Student: The target is S-adenosylmethionine tRNA ribosyltransferase: MTETDRQLARRLERVIVDLLERRAATASICPSDAAREAYEGDGEGWRDLMEPARRAAWRLVAAGEVEVTQAGRPVTEDEVHGPVRIRRARR

The starting minibinder is: SELSEEERKKKNEIMDILYSEVLKELAEESGMSEEEIKEKAKNDVYAEVEPDLEEWLEEEEEEEEEQ

The predicted pose of the binder on its target:
Amino acid sequence: MTETDRQLARRLERVIVDLLERRAATASICPSDAAREAYEGDGEGWRDLMEPARRAAWRLVAAGEVEVTQAGRPVTEDEVHGPVRIRRARR
Amino acid sequence: SELSEEERKKKNEIMDILYSEVLKELAEESGMSEEEIKEKAKNDVYAEVEPDLEEWLEEEEEEEEEQ
Repeated sequence: MTETDRQLARRLERVIVDLLERRAATASICPSDAAREAYEGDGEGWRDLMEPARRAAWRLVAAGEVEVTQAGRPVTEDEVHGPVRIRRARR
Repeated sequence: SELSEEERKKKNEIMDILYSEVLKELAEESGMSEEEIKEKAKNDVYAEVEPDLEEWLEEEEEEEEEQ
């Protein structure tokens, strides 16, 4: 993993947290929301950030900051199959 | 590149679930009813979730081709 990849990972983690803080406590976002927010170009280049955004979400799960859900239920990375939502971890 | 009929059914089921979640969240945040959002912002809800579904379907298609 390169230094640029680490910087991107940290950026996406911060974007996820910031987007969730702008929303109601019960709201969620998609990984594509984070990818689009972090991307600084025109067109569809943000799609290249989709996999990094999903990885950033899982790191935030491991840190206890967010939950990744499907159909409103928290899932783990090993269990997940299909698109997910990201929400704040419950307190 | 093109979806099988089974993949299209699965896409529609997952899309319906995601659509319902986003619709409910938007209603809570805006104070609008779900019916109002369906009528006034239907395409915005789909646009929110469709890219994530498309990316996942491409990954699944690639896995099936490796068999």

Where is the site?

Tutor: It spans the target's R23 to R36, its helical stretch from W46 to R54, and loops around A71 and P83, leading into R85. Structures and outcomes here are all computed predictions, with nothing measured.

Student: What do binder swaps E48->A and E55->L do?

Tutor: The start has no reliable placement, so the glutamates' contacts are unknown. This mutant is predicted to be beneficial and becomes the reference, the design we build on. L55 rests against the target's W46, R47 and M50, while A48 grazes its C30 and R85. Leucine probably suits that greasy patch, though neither swap is isolated.

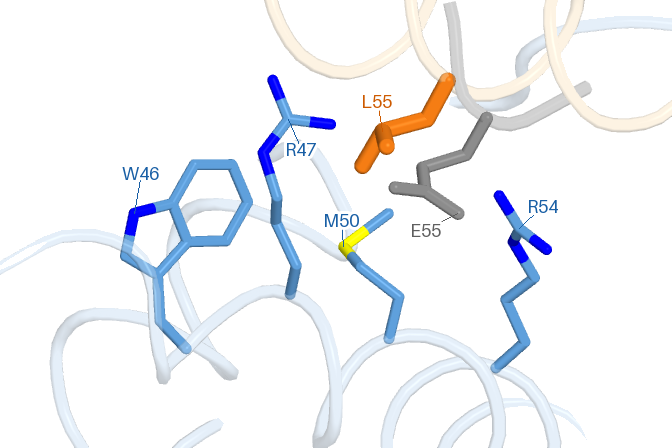
E55->L beside target W46, R47, M50 and R54, with the old side chain gray, the new orange and target residues blue. Dashes in these pictures mark polar contacts in a single prediction; the text counts only contacts that most of the models share.

Student: I14 and L18 touch target P83, L18 also R85, and V45 nothing steadily. What about I14->L, L18->A and V45->I?

Tutor: They come out ahead in the prediction and are kept. L14 brushes the target's H81 to P83, A18 meets P83, and I45 stays free. Binder V22, A47 and A48 gain contacts with target R85, R36 and C30, while binder I17, E25 and E28 lose some. The helices may settle differently.

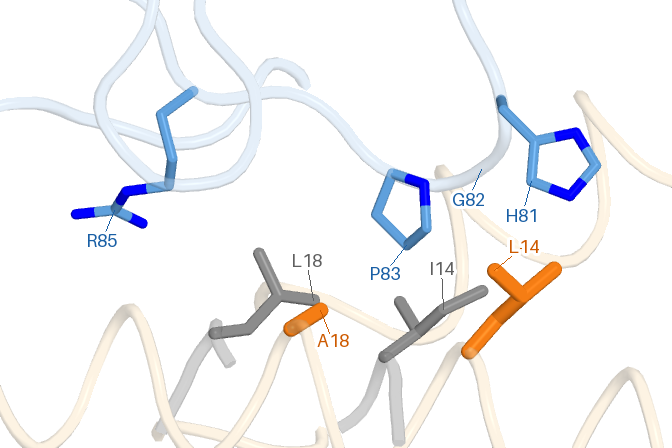
L18->A and I14->L beside target H81, G82, P83 and R85.

Student: E21 hydrogen-bonds to target A71's backbone; V49 and L53 lean on target P83. And E21->K, V49->L and L53->Y?

Tutor: Computed binding goes down sharply, with no dependable pose. Larger side chains may crowd that proline, or the charge reversal may hurt.

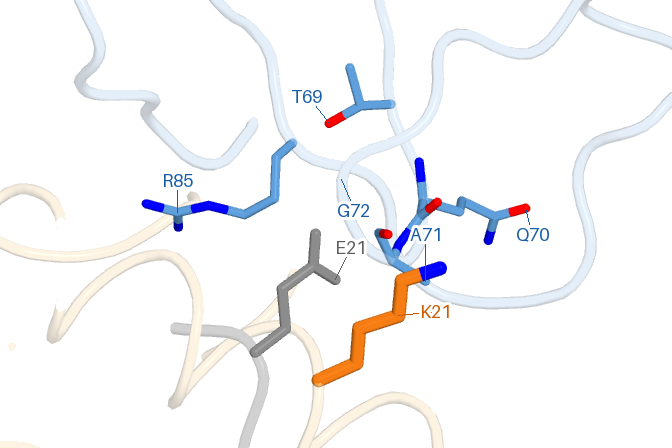
E21->K on the earlier pose, near target A71 and R85.

Student: E50 forms a salt bridge with target R47. Suppose we pair E50->L with E21->Q?

Tutor: That mutant comes out behind in the prediction. L50 has no steady partner, and Q21 touches target A71 without the hydrogen bond. Binder E25 and W56 also lose bonds to the target's backbone. These polar losses plausibly add up.

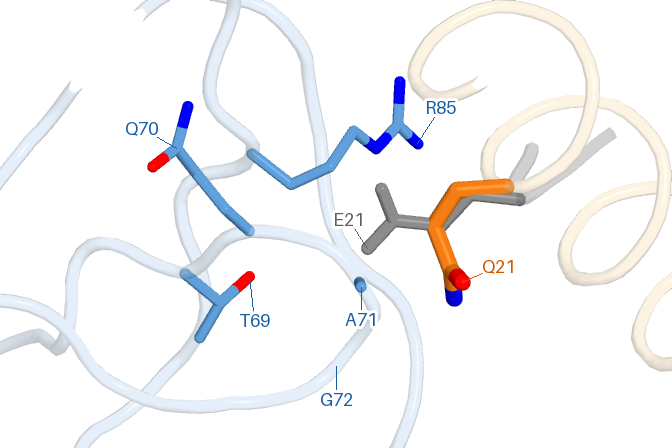
E21->Q near target T69 to G72 and R85.

Student: E59 pairs with target R54 but sits near target E51. What of E21->Q with E59->K?

Tutor: Computed binding goes up, giving a new reference. K59 forms a salt bridge with target E51, replacing repulsion with attraction. Q21, still against target A71, appears in both a loser and a winner, so lysine is the likelier cause.

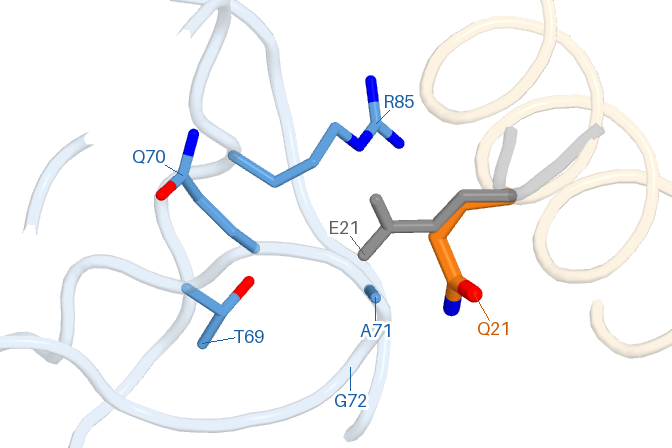
E21->Q beside target Q70, A71, G72 and R85.

Student: L14 only skims the target, while D52 touches its P31 and P83, pairs with R54 and bonds to V84's backbone. How do L14->N and D52->Y fare?

Tutor: They are predicted to be strongly deleterious, and the placement becomes uncertain. A bulky, neutral tyrosine probably cannot reproduce aspartate's polar network.

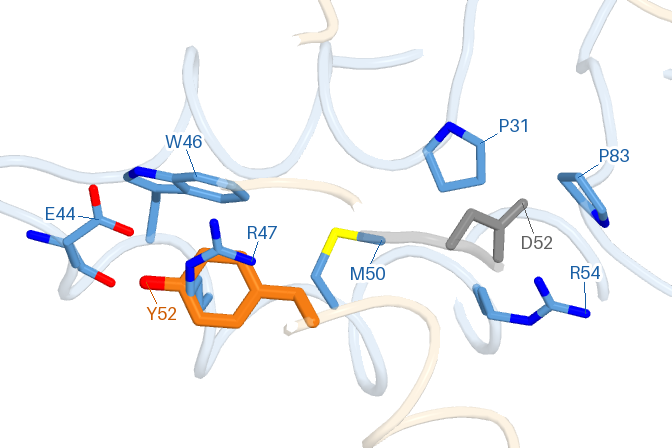
D52->Y on the earlier pose, near target P31, M50, R54 and P83.

Student: Neither D16 nor L23 steadily touches the target. What about D16->A and L23->V?

Tutor: The mutant comes out ahead in the prediction and becomes the reference. Neither new residue gains a partner, and W56 loses its bond to target V80's backbone. The contacts don't explain the gain.

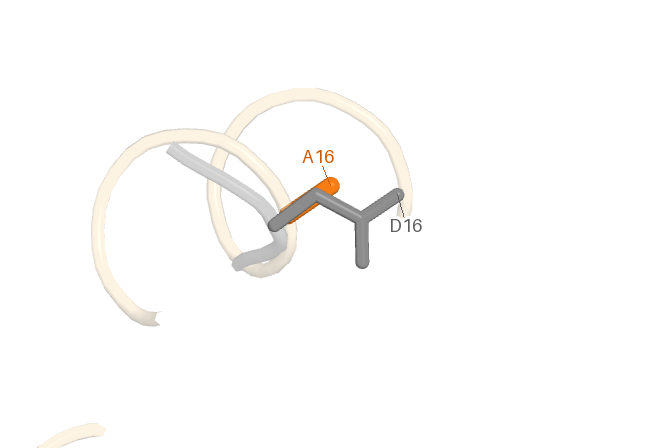
D16->A, with no target residue close enough to draw.

Student: E29 pairs with target R23 and touches A24; A47's backbone bonds to target R36. What follows from E29->I and A47->I?

Tutor: A large drop in computed binding, with no trustworthy pose. Isoleucine cannot make the salt bridge, and its branching at 47 may disturb the backbone's approach.

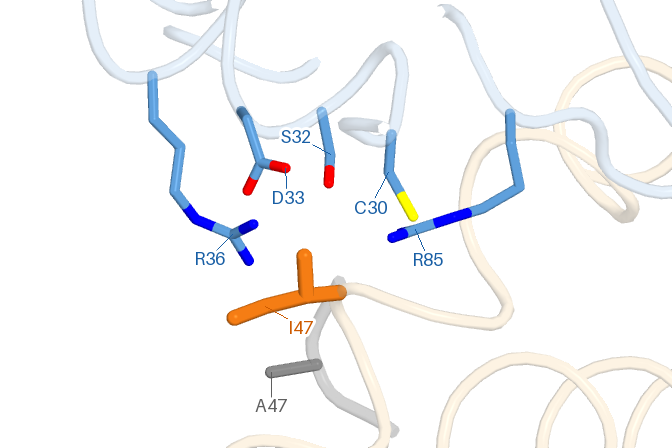
A47->I on the earlier pose, near target S32, D33 and R36.

Student: E25 bonds to target S28 and pairs with R85, while K59 holds target E51. And E25->D with K59->I?

Tutor: That falls far behind in the prediction. D25 keeps target R85 but misses S28, and I59 has no lasting contact. Shorter reach and lost charge could both matter.

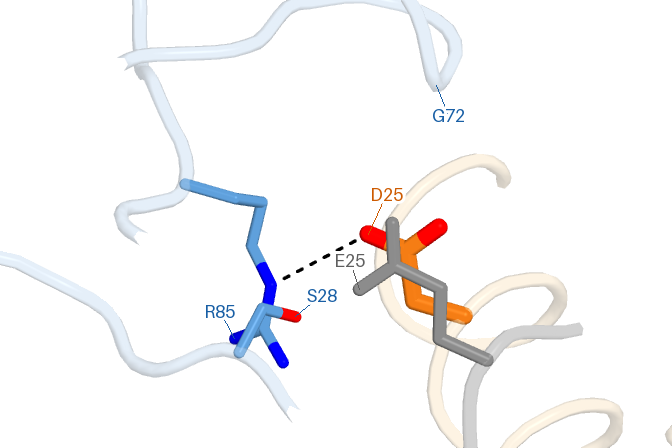
E25->D beside target S28, G72 and R85.

Student: A18 now just grazes target P83. What if A18->M accompanies K59->Y?

Tutor: Computed binding goes down steeply. M18 lies against target P83 and R85, but Y59 finds no partner. The extra packing apparently fails to offset the lost salt bridge, or is itself unhelpful.

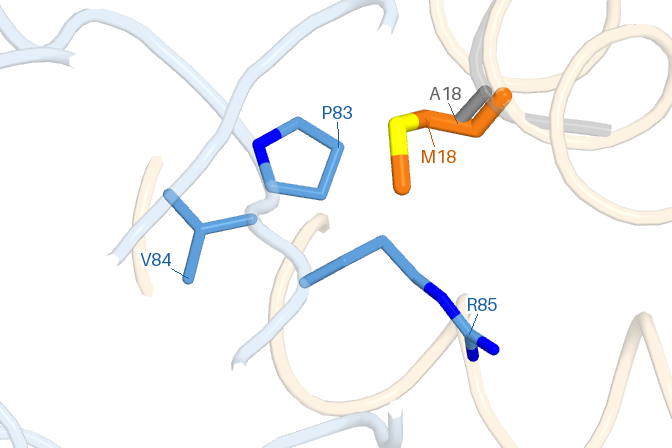
A18->M beside target P83, V84 and R85.

Student: Q21, V22 and E29 meet target A71, R85 and R23, respectively. How about Q21->F, V22->D and E29->W?

Tutor: The trio is predicted to be highly deleterious, leaving no clear binding mode. Removing a salt bridge and a nonpolar contact while adding large rings offers several possible causes.

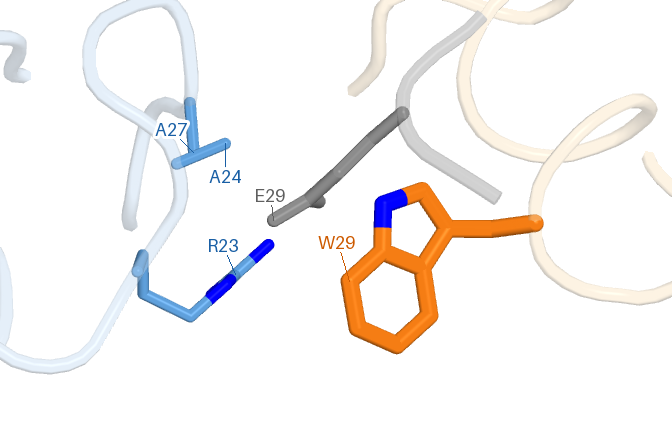
E29->W on the earlier pose, near target R23, A24 and A27.

Student: P51 nestles against target S32, W46 and M50. What do P51->I and Q21->M do?

Tutor: They come out far behind in the prediction, without a convincing pose. Proline's compact ring may fit this spot or shape the backbone, though methionine could share the blame.

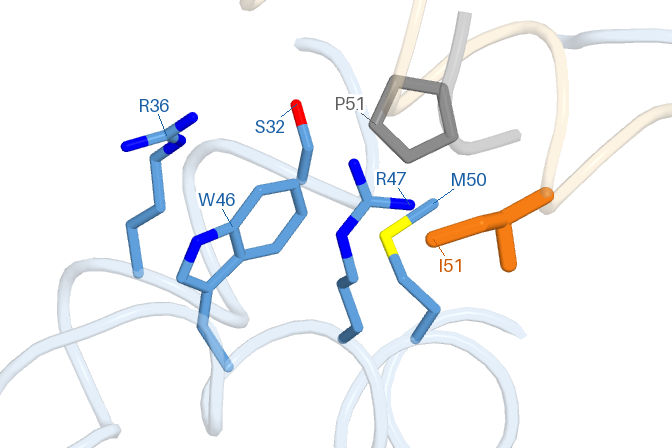
P51->I near target S32, W46 and M50.

Student: E25 and K59 bridge to target R85 and E51. What about E25->K and K59->R?

Tutor: Computed binding goes down heavily, and no placement is reliable. R59 preserves the charge, so I suspect K25 repelling target R85, but the swaps aren't separated.

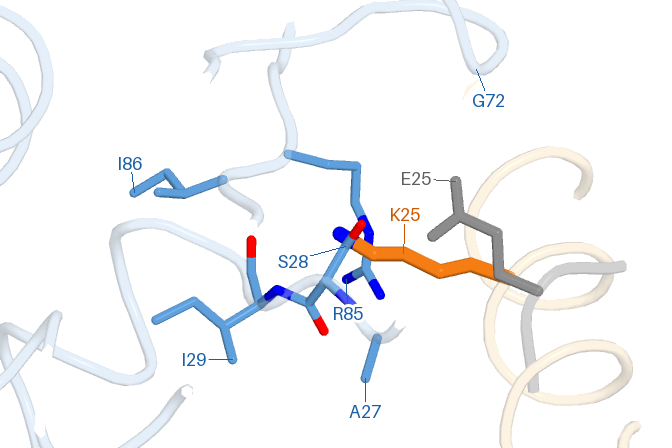
E25->K on the earlier pose, near target S28 and R85.

Student: P51 and D52 both touch target M50, alongside their other partners. And P51->L with D52->S?

Tutor: The pair is predicted to be severely deleterious, with the pose unresolved. Serine lacks the charge to pair with target R54, and leucine may fit proline's space poorly.

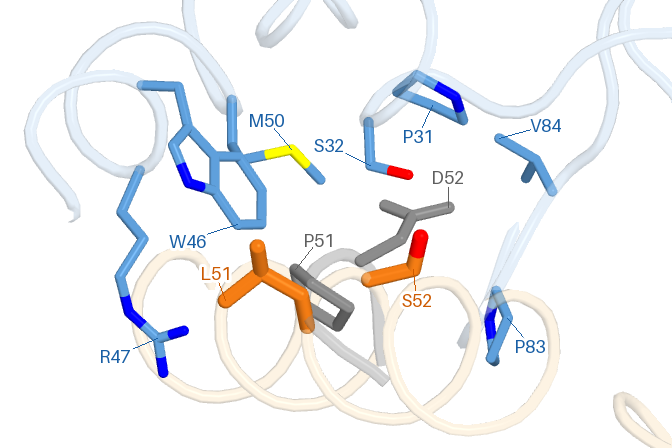
D52->S and P51->L near target P31, W46, M50 and V84.

Student: Q21 rests on target A71, and L53 on target P83. How do Q21->L and L53->F compare?

Tutor: They land far behind in the prediction. F53 still meets the proline, but L21 hardly reaches the alanine. Binder E25 trades target R85 for hydrogen bonds to T69, A71 and G72, and E29 loses target R23. The new bonds seem poor substitutes for those salt bridges.

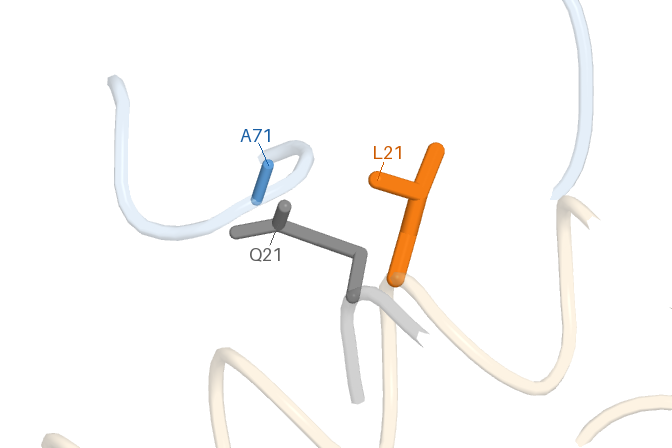
Q21->L near target A71, with the old binder laid onto the new pose.

Student: L14 touches target H81, and W56 covers H81 and G72's counterpart on that loop, G82. What of L14->Y and W56->V?

Tutor: Computed binding goes down greatly, with no credible pose. Valine probably cannot cover the loop as tryptophan does, and tyrosine may crowd it.

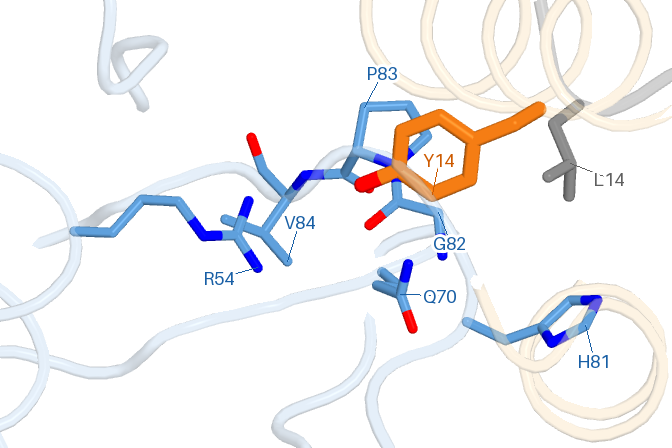
L14->Y on the earlier pose, near target H81, G82 and P83.

Student: L55 now lies on target M50 and E51, and E25 still holds target S28 and R85. And L55->D with E25->D?

Tutor: This mutant is predicted to be strongly deleterious. D55 pairs with target R54 and D25 keeps R85, but K59 loses target E51 and sits near the like-charged R54. E29 also loses target R23. A new salt bridge may come at the expense of existing ones.

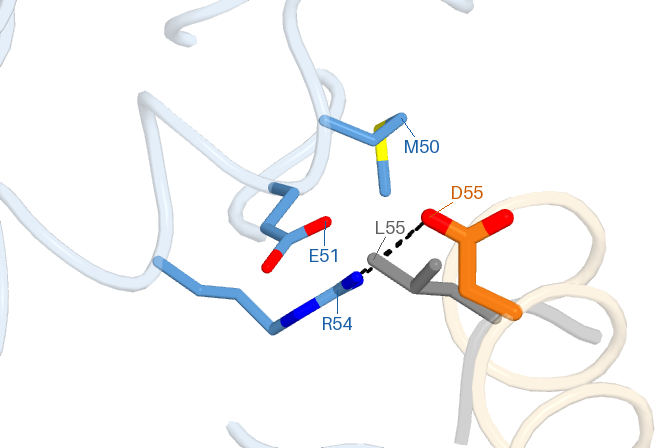
L55->D beside target M50, E51 and R54.

Student: E7 and E63 have no steady target partners. What about E7->Q and E63->A?

Tutor: Computed binding goes up, and both swaps are kept. Neither gains a contact, so the interface offers no explanation; reducing the binder's negative charge is one possibility.

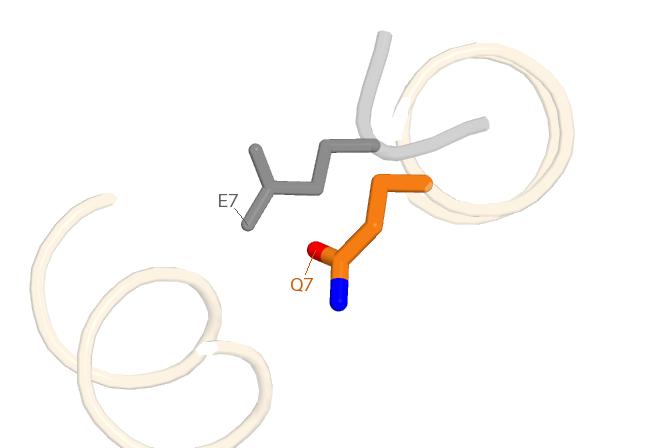
E7->Q, with no target residue close enough to draw.

Student: Which design is best overall?

Tutor: That latest mutant, far ahead of the start in the prediction: SELSEEQRKKKNELMAIAYSQVVKELAEESGMSEEEIKEKAKNDIYAAVEPDLELWLEKEEEAEEEQ

It carries E7->Q, I14->L, D16->A, L18->A, E21->Q, L23->V, V45->I, E48->A, E55->L, E59->K and E63->A.

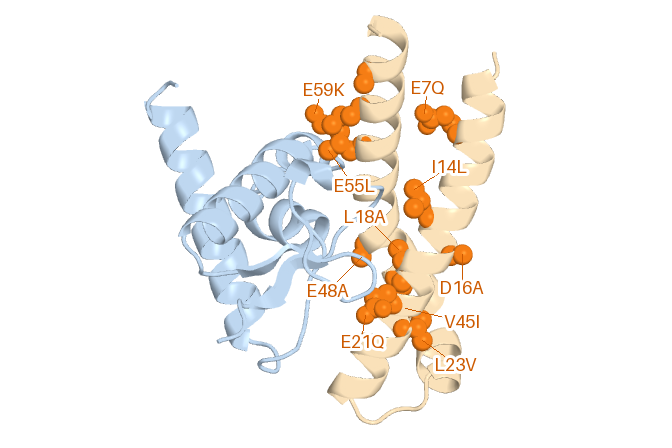
The final complex, with the target pale blue, the binder pale orange and changed side chains as orange spheres.

Student: So what does this target want?

Tutor: On the binder's second helix, the predictions favor compact A47, A48 and P51 against the target's C30, S32, R36 and W46. They also favor nonpolar packing: L55 on target M50, V49 and L53 on target P83, and W56 over target H81 and G82. From the first helix, L14, Q21 and V22 meet target H81, A71 and R85.

The favored charges are complementary: binder E25, E29 and D52 face target R85, R23 and R54, and K59 faces target E51. The predictions argue against breaking those pairs, putting acid at 55, or adding bulk at 47 and 51 to 53. Because the swaps come in groups, each single-position preference remains an inference.